Student: The target is a bacterial DUF1918 domain-containing protein: MSMQRIRDYYGVPAKRGMRVTVDGKPGVITGTTRGPMHLRVRFDHAPKHTIPAHPTWEVEYNNPETETTP

The starting antibody Fv, with each chain numbered sequentially, is: VH: EVQLVESGGGLVQPGGSLRLSCAASGFTISSYHMHWVRQAPGKGLEWVAEFSRNGGATYYADSVKGRFTISADTSKNTAYLQMNSLRAEDTAVYYCARLGDKPPGPLGSNGFDYWGQGTLVTVSS VL: DIQMTQSPSSLSASVGDRVTITCRASQSDFYLVAWYQQKPGKAPKLLIYSNDNLQSGVPSRFSGSRSGTDFTLTISSLQPEDFATYYCQQEDDGLWTFGQGTKVEIK

Here is the predicted structure of the unmutated complex.
């Protein structure tokens, strides 16, 4: 539900499990924030934490396909 | 100069309908998320509805869902709030507001940066 | 069940006083707050957005801060034009909510 609201509100192809680059830093979308309509991203350089990210600030969505098995 | 001017308020009986207008100037409404916020006499602010600039998605407070419809006409640069099945508790000043959202940074803007002066809706027998 | 609790509901202060108004979020997931000033018969005016960013044209005596789930609006030296009602605002998963307001009155 919250991810669909982000897609609709921001016009972005965001999906849980999708690889992204935020301000040049690669990571994976793990979910959404509850308060603001932001993404949560686990960055490859800091894999023990998820960090809020604005869905359109310097974000590249790497969406070759949704079914991802890391 | 950014301005928002609400109109269409007035006295209506319970169960009646009104349509509010919010005429915008100094910006293009299709570039912003547009909101309605109301304030009952002597009370605080209550968010009512949002019209999203992306695809025109709409969002409503639970207190008005199913009774109110927000819309926009970009050719007239105007947002609307259609209010049906009005109740006494809908009596309020209704403000149109714009969400500021041209962020230079990662957190964006979460504030309503321009408001109209409001239009009074009174629902009374 | 998510709420913002704004406190105090009202306060009396003198010109020159430091005034502090607090909104408390029920959970840490609510990390962005905006602040508004409203004078009688007028529309609200945005003061602070995203916790601590001063809106253009707002005097620097206004500031915002966050500590955990507490969000604070501070007026460093109250001026005659600052007697008004203040509201905090948050977003809860695409739904917008305001605090109940704080009326700042002359002592």
């Amino acid at each position: 539900m919250s991810m669909q609201r982000i897609r609709d509100y921001y016009g972005v192809p965001a999906k849980r499990g999708m690889r992204v680059t935020v301000d040049g830093k690669p990571g994976v979308i793990t979910g959404t924030t509850r308060g603001p309509m932001h993404l949560r991203v686990r960055f490859d350089h800091a894999p023990k934490h998820t960090i809020p990210a604005h869905p359109t600030w310097e974000v590249e969505y790497n969406n070759p396909e949704t079914e991802t098995t890391p | 100069e950014v301005q928002l001017v609400e109109s269409g308020g007035g006295l209506v009986q319970p169960g009646g309908s009104l349509r509010l207008s919010c005429a915008a100037s100094g910006f293009t409404i299709s570039s912003y998320h547009m909101h309605w916020v109301r304030q009952a006499p002597g009370k605080g602010l209550e968010w009512v509805a949002e019209f999203s600039r992306n695809g025109g998605a709409t969002y409503y407070a639970d207190s008005v869902k199913g009774r109110f419809t927000i819309s926009a006409d970009t050719s007239k640069n105007t947002a609307y709030l259609q209010m049906n099945s009005l109740r006494a508790e809908d009596t309020a000043v209704y403000y149109c507001a714009r969400l500021g959202d041209k962020p230079p940074g990662p957190l964006g803007s979460n504030g309503f940066d321009y408001w109209g002066q409001g239009t009074l809706v009174t629902v009374s027998s | 069940d998510i709420q913002m609790t704004q406190s105090p509901s009202s306060l009396s202060a003198s010109v020159g006083d430091r005034v502090t108004i607090t909104c408390r979020a029920s959970q840490s997931d609510f990390y962005l707050v905006a602040w508004y000033q409203q004078k009688p018969g007028k529309a609200p005016k945005l003061l602070i957005y995203s916790n601590d960013n001063l809106q253009s044209g707002v005097p620097s005596r206004f500031s915002g801060s966050r500590s955990g789930t507490d969000f604070t609006l501070t007026i460093s030296s109250l001026q005659p034009e600052d007697f008004a009602t203040y509201y905090c605002q948050q977003e809860d998963d695409g739904l917008w909510t305001f605090g109940q307001g704080t009326k700042v009155e002359i002592k």

Where do they meet?

Tutor: VH CDR-H2 sits against the target helix carrying Arg5, Asp8 and Tyr9, while CDR-H3 reaches target Trp57. VL CDR-L1 and CDR-L3 cover the target loop from Thr33 to His38. All structures and outcomes here are computational estimates, not measurements.

Student: What happens with VH E50A, VH S52R and VL Q27E together?

Tutor: The variant ranks worse, with no reliable pose. VH Glu50 hydrogen-bonds to target Tyr9 in the parent, which alanine cannot do. VH Ser52 only grazes target Asp8 and Tyr9, and VL Gln27 grazes target Arg34. The lost bond is a plausible cause, but the substitutions cannot be separated.

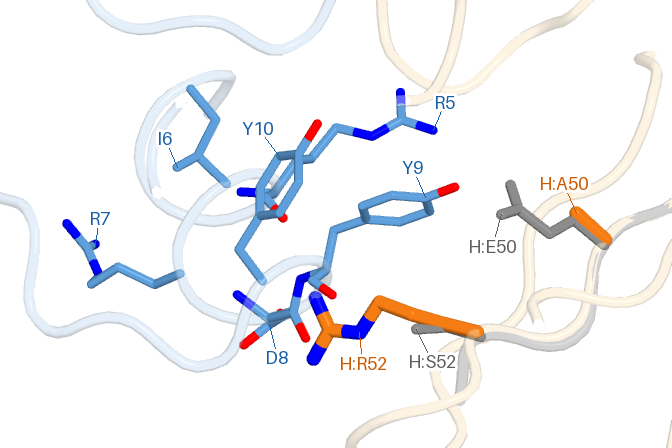
VH S52R and E50A are overlaid on the parent's pose near target Asp8 and Tyr9, with old side chains gray, new ones orange and target residues blue. Each close-up shows one of several predicted models, with close polar atoms joined by dashes; some don't hold up in repeat predictions, and the text doesn't count them.

Student: And VL Y31T, in CDR-L1?

Tutor: Predicted affinity is essentially unchanged, so the parent stays. Tyrosine packs against target Thr33, Pro36 and Pro52 and hydrogen-bonds to His38, whereas threonine just brushes Pro36. New contacts may compensate: VL Phe30 shifts onto target Thr33 and Pro36, and the VH Leu107 backbone bonds to His38.

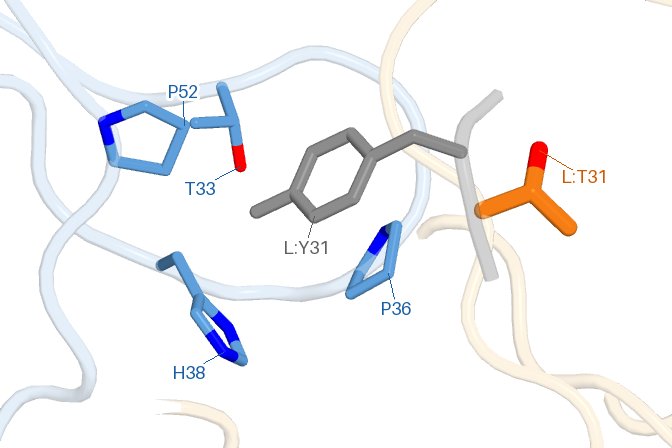
VL Y31T is shown with target Thr33, Pro36, His38 and Pro52.

Student: What about its neighbor, VL F30I?

Tutor: That is expected to reduce affinity. Phenylalanine rests on target Gly35, and with isoleucine the complex cannot be placed confidently. A flat ring may suit the exposed backbone of a glycine better than a branched side chain does.

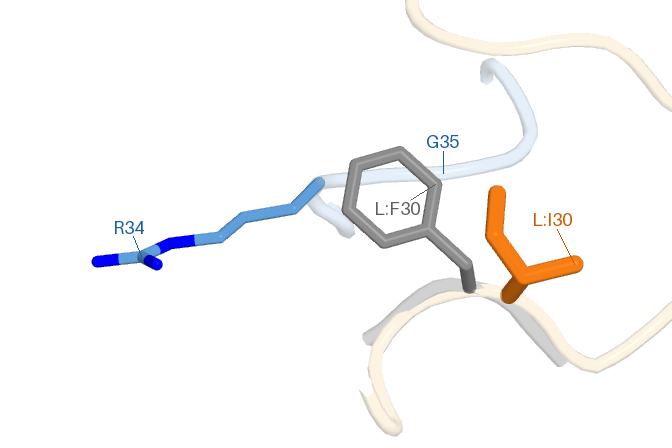
VL F30I is shown beside target Arg34 and Gly35.

Student: How does VH N54D fare in CDR-H2?

Tutor: It ranks worse and yields no dependable pose. Asparagine packs against target Tyr9 and Tyr10 and hydrogen-bonds to the Tyr9 backbone. Aspartate lacks the amide donor and brings negative charge near target Asp8, either of which could matter.

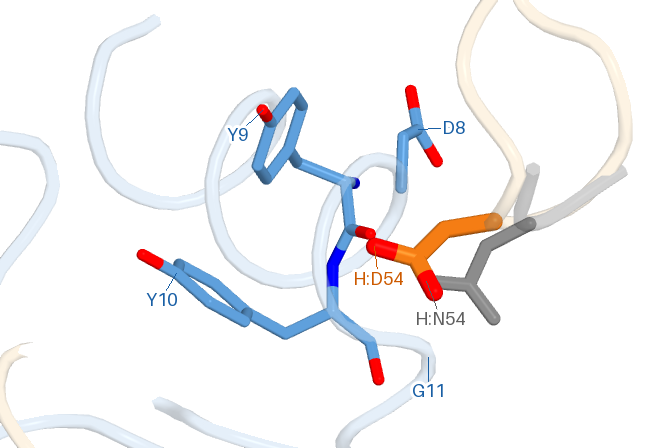
VH N54D is overlaid on the parent's pose near target Asp8, Tyr9 and Tyr10.

Student: Suppose VH H33Y, VH N54S and VL F30V are combined?

Tutor: The variant is predicted to bind more weakly, again without a trustworthy pose. It alters both VH His33 and Asn54, which contact target Tyr9, and removes the VL ring from target Gly35. That fits the earlier results at VH 54 and VL 30, but singles out no substitution.

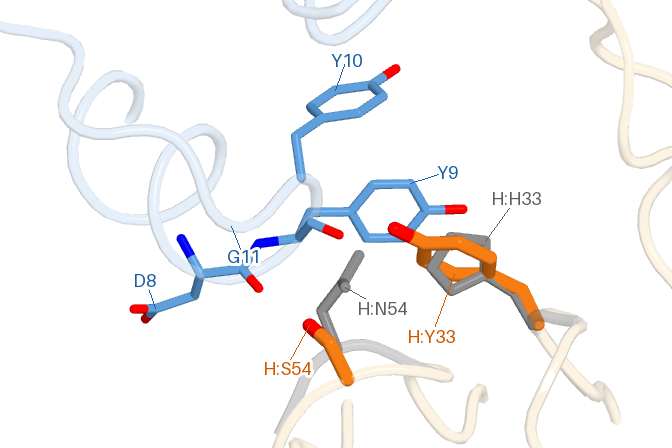
VH N54S and H33Y are overlaid on the parent's pose near target Tyr9 and Tyr10.

Student: What does VH G56I do?

Tutor: The modelled interaction gets much stronger, and this becomes the parent. Glycine has no consistent target contact, while isoleucine packs against target Asp8. Nearby, VH Ser52 and Ala57 now pack on target Tyr9, and VH Asn54 trades its tyrosine packing for a bond to the Asp8 backbone. The added bulk seems to seat CDR-H2 better against the helix.

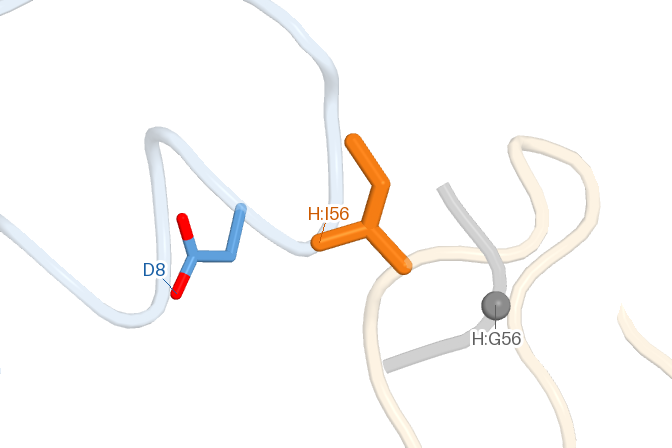
VH G56I is shown with target Asp8.

Student: And VL D93G, in CDR-L3?

Tutor: It is expected to enhance affinity and is carried forward. The aspartate's salt bridge to target Arg5 disappears, but glycine keeps the backbone hydrogen bonds to Arg5, Arg34 and Gly35. The contacts alone don't explain the gain; perhaps glycine lets the backbone make those bonds with less strain.

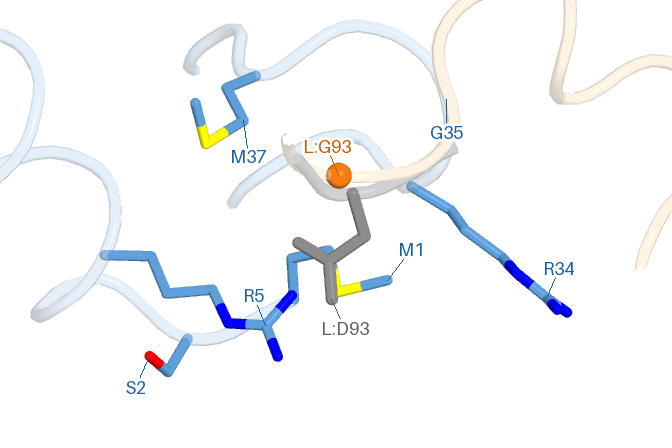
VL D93G is shown with target Arg5, Arg34 and Gly35.

Student: What comes of VH A57V, Y59H and P104V?

Tutor: Together they rank better, and the new parent keeps them all. Val57 extends alanine's packing on target Asp8 and Tyr9 to Arg5. His59 hydrogen-bonds to Arg5, where tyrosine only packed, and still touches target Tyr9 and Met37. Val104, like proline, merely skims target Trp57. VH Leu107 also takes over a backbone bond to target His38 from VH Gly108. A closer fit to the helix is plausible, though no substitution can be credited alone.

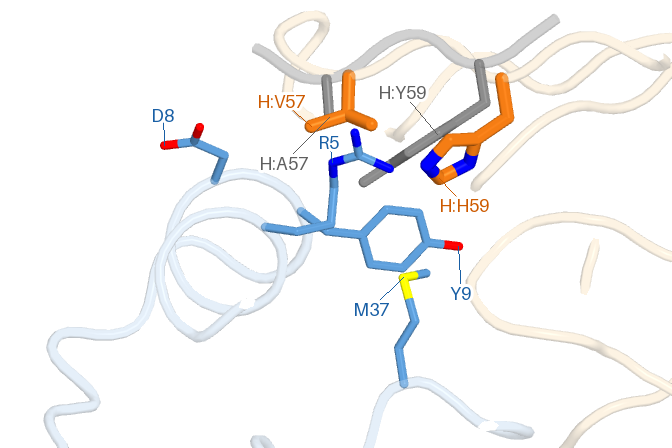
VH Y59H and A57V are shown with target Arg5, Asp8, Tyr9 and Met37.

Student: How about VH G105A and P106M with VL G93D?

Tutor: The modelled interaction weakens. Ala105 loses glycine's backbone bond to target Trp57. Met106 keeps proline's contacts with target His54 and Trp57 and also reaches Val22, Phe43 and Ala53, while VL Asp93 restores the salt bridge to target Arg5. However, VH Leu107 lets go of target His38, so CDR-H3 may be less well seated.

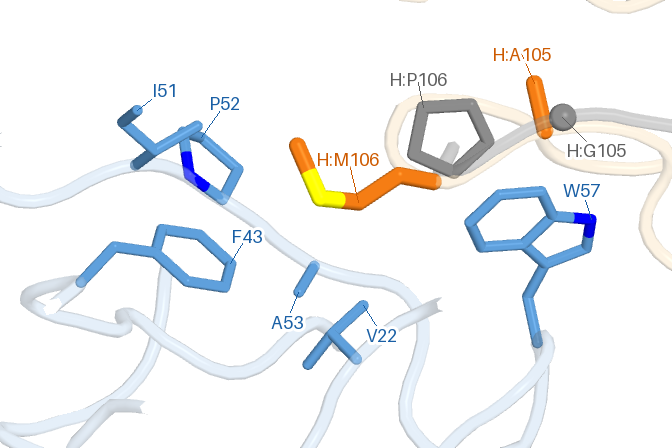
VH P106M and G105A are shown with target Val22, Phe43, Ala53 and Trp57.

Student: What is the effect of VH G108A?

Tutor: It ranks far worse, and no convincing pose emerges. Glycine makes only glancing contact with target His54, so lost contacts explain little. CDR-H3 may need a backbone shape here that alanine adopts less easily.

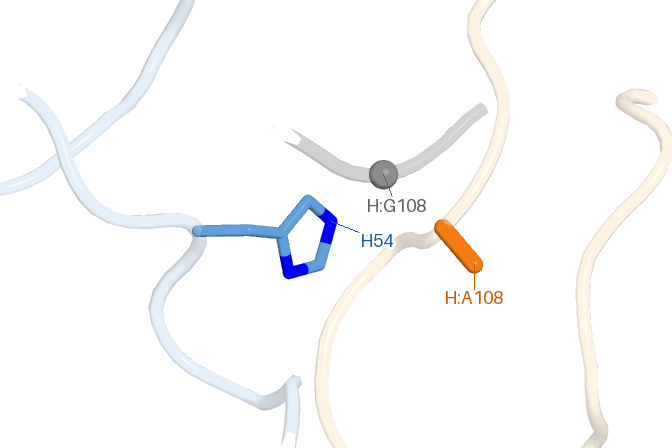
VH G108A is overlaid on the parent's pose beside target His54.

Student: And VH P106M and N110G with VL G93D?

Tutor: This is predicted to bind much more weakly. Met106 again reaches target Val22 and Phe43, and neither asparagine nor glycine at VH 110 holds a steady contact. VL Asp93 touches target Met1 but lacks the backbone bond to Arg34, and VH Asn54 loses its bond to target Tyr9. The disturbance spans both chains, with no isolated cause.

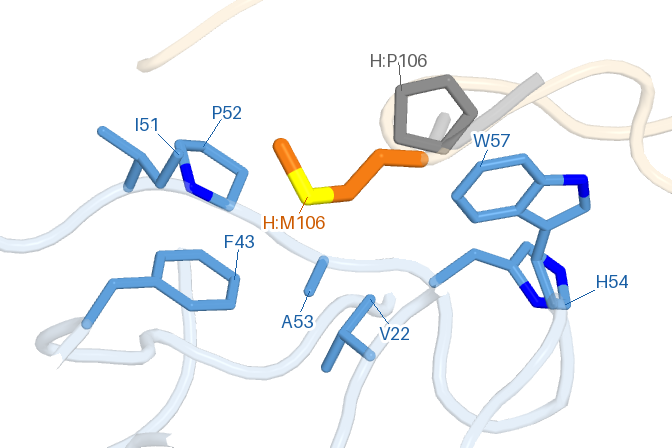
VH P106M is shown with target Val22, Phe43, His54 and Trp57.

Student: What about VL D92L?

Tutor: It is expected to reduce affinity sharply. Aspartate forms a salt bridge with target Arg34, whereas leucine only packs on Gly35. VL Asp29 picks up a bridge to Arg34, but VL Gly93 loses its backbone bond there and VL Phe30 leaves Gly35. The charge at VL 92 probably anchors this whole arrangement.

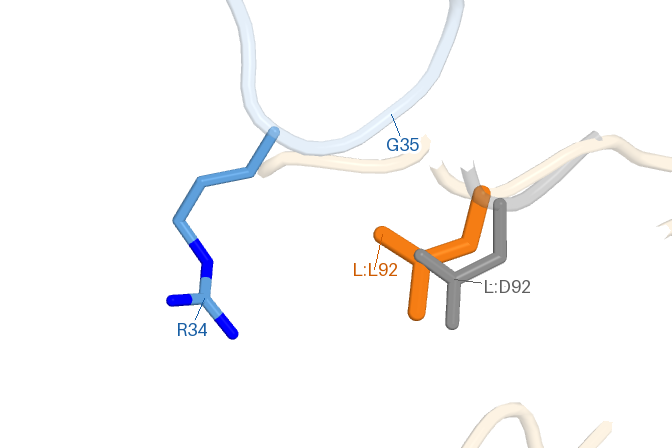
VL D92L is shown with target Arg34 and Gly35.

Student: What does VH P106M do by itself?

Tutor: This step ranks worse. Methionine retains the target His54 bond and Trp57 packing, adding Val22, Phe43, Ile51 and Ala53. Yet target His38 loses its bond to VH Leu107 and its packing with VL Tyr31. Proline's rigidity may be worth more than the extra hydrophobic contact.

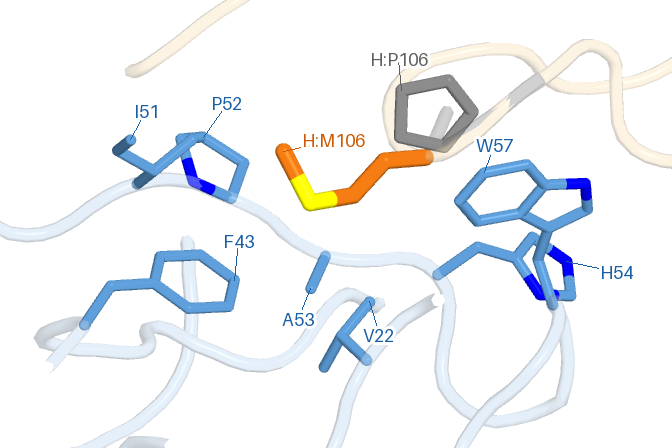
VH P106M is shown with target Val22, Phe43, Ile51 and Trp57.

Student: And VH P106M and G108A together with VL G93D?

Tutor: The modelled interaction gets far weaker. Met106 reaches the same hydrophobic patch, while Ala108 packs on target His54 and bonds to His38 through its backbone as VH Leu107 loses hold. VL Asp93 bridges to target Arg5 but gives up the Arg34 backbone bond. Each substitution goes against an earlier single-position result, and the new contacts apparently don't compensate.

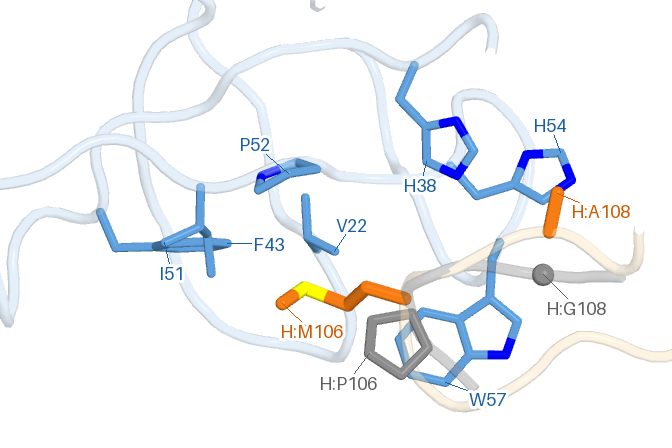
VH P106M and G108A are shown with target Phe43, His38, His54 and Trp57.

Student: How does VH P103M fare?

Tutor: It ranks about level, so the parent stands. Methionine keeps proline's packing on target Trp57 and adds His54, but VH Leu107 loses its bond to target His38. These changes may cancel out.

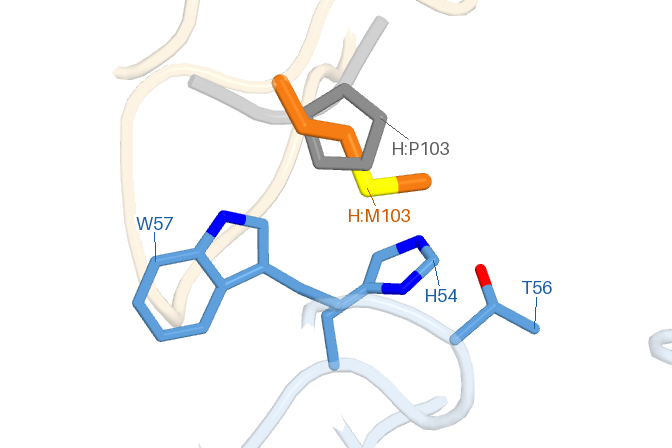
VH P103M is shown with target His54 and Trp57.

Student: Which design is best overall?

Tutor: The one carrying VH G56I, A57V, Y59H and P104V with VL D93G. It ranks far better than the start, with moderate confidence in its predicted interface: VH: EVQLVESGGGLVQPGGSLRLSCAASGFTISSYHMHWVRQAPGKGLEWVAEFSRNGIVTHYADSVKGRFTISADTSKNTAYLQMNSLRAEDTAVYYCARLGDKPVGPLGSNGFDYWGQGTLVTVSS VL: DIQMTQSPSSLSASVGDRVTITCRASQSDFYLVAWYQQKPGKAPKLLIYSNDNLQSGVPSRFSGSRSGTDFTLTISSLQPEDFATYYCQQEDGGLWTFGQGTKVEIK

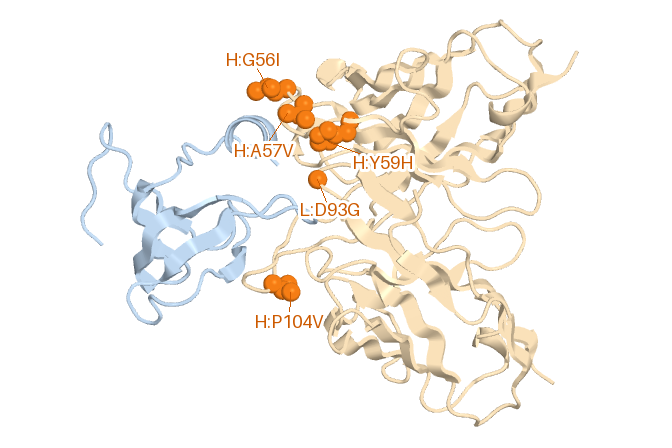
The final complex shows the target in pale blue, the binder in pale orange and the side chains that differ from the start as orange spheres.

Student: So what does this target want from a binder?

Tutor: Along the target's Arg5, Asp8 and Tyr9, the predictions favor close packing by VH Ile56, the clearest gain, and hydrogen bonds from VH Asn54 and probably Glu50. VH Val57 and His59 fit there too, though their support comes from a combined step.

At target Arg34 and Gly35, they favor an acidic VL Asp92, a small VL Gly93 that bonds through its backbone, and an aromatic VL Phe30. Near target His38, His54 and Trp57, they favor keeping VH Pro106 and Gly108, while VH 103 and VL 31 each tolerate the replacement tried.

They disfavor an acid at VH 54, branched aliphatics at VL 30, losing the charge at VL 92, and gaining hydrophobic contact at VH 106 at the expense of the hold on target His38.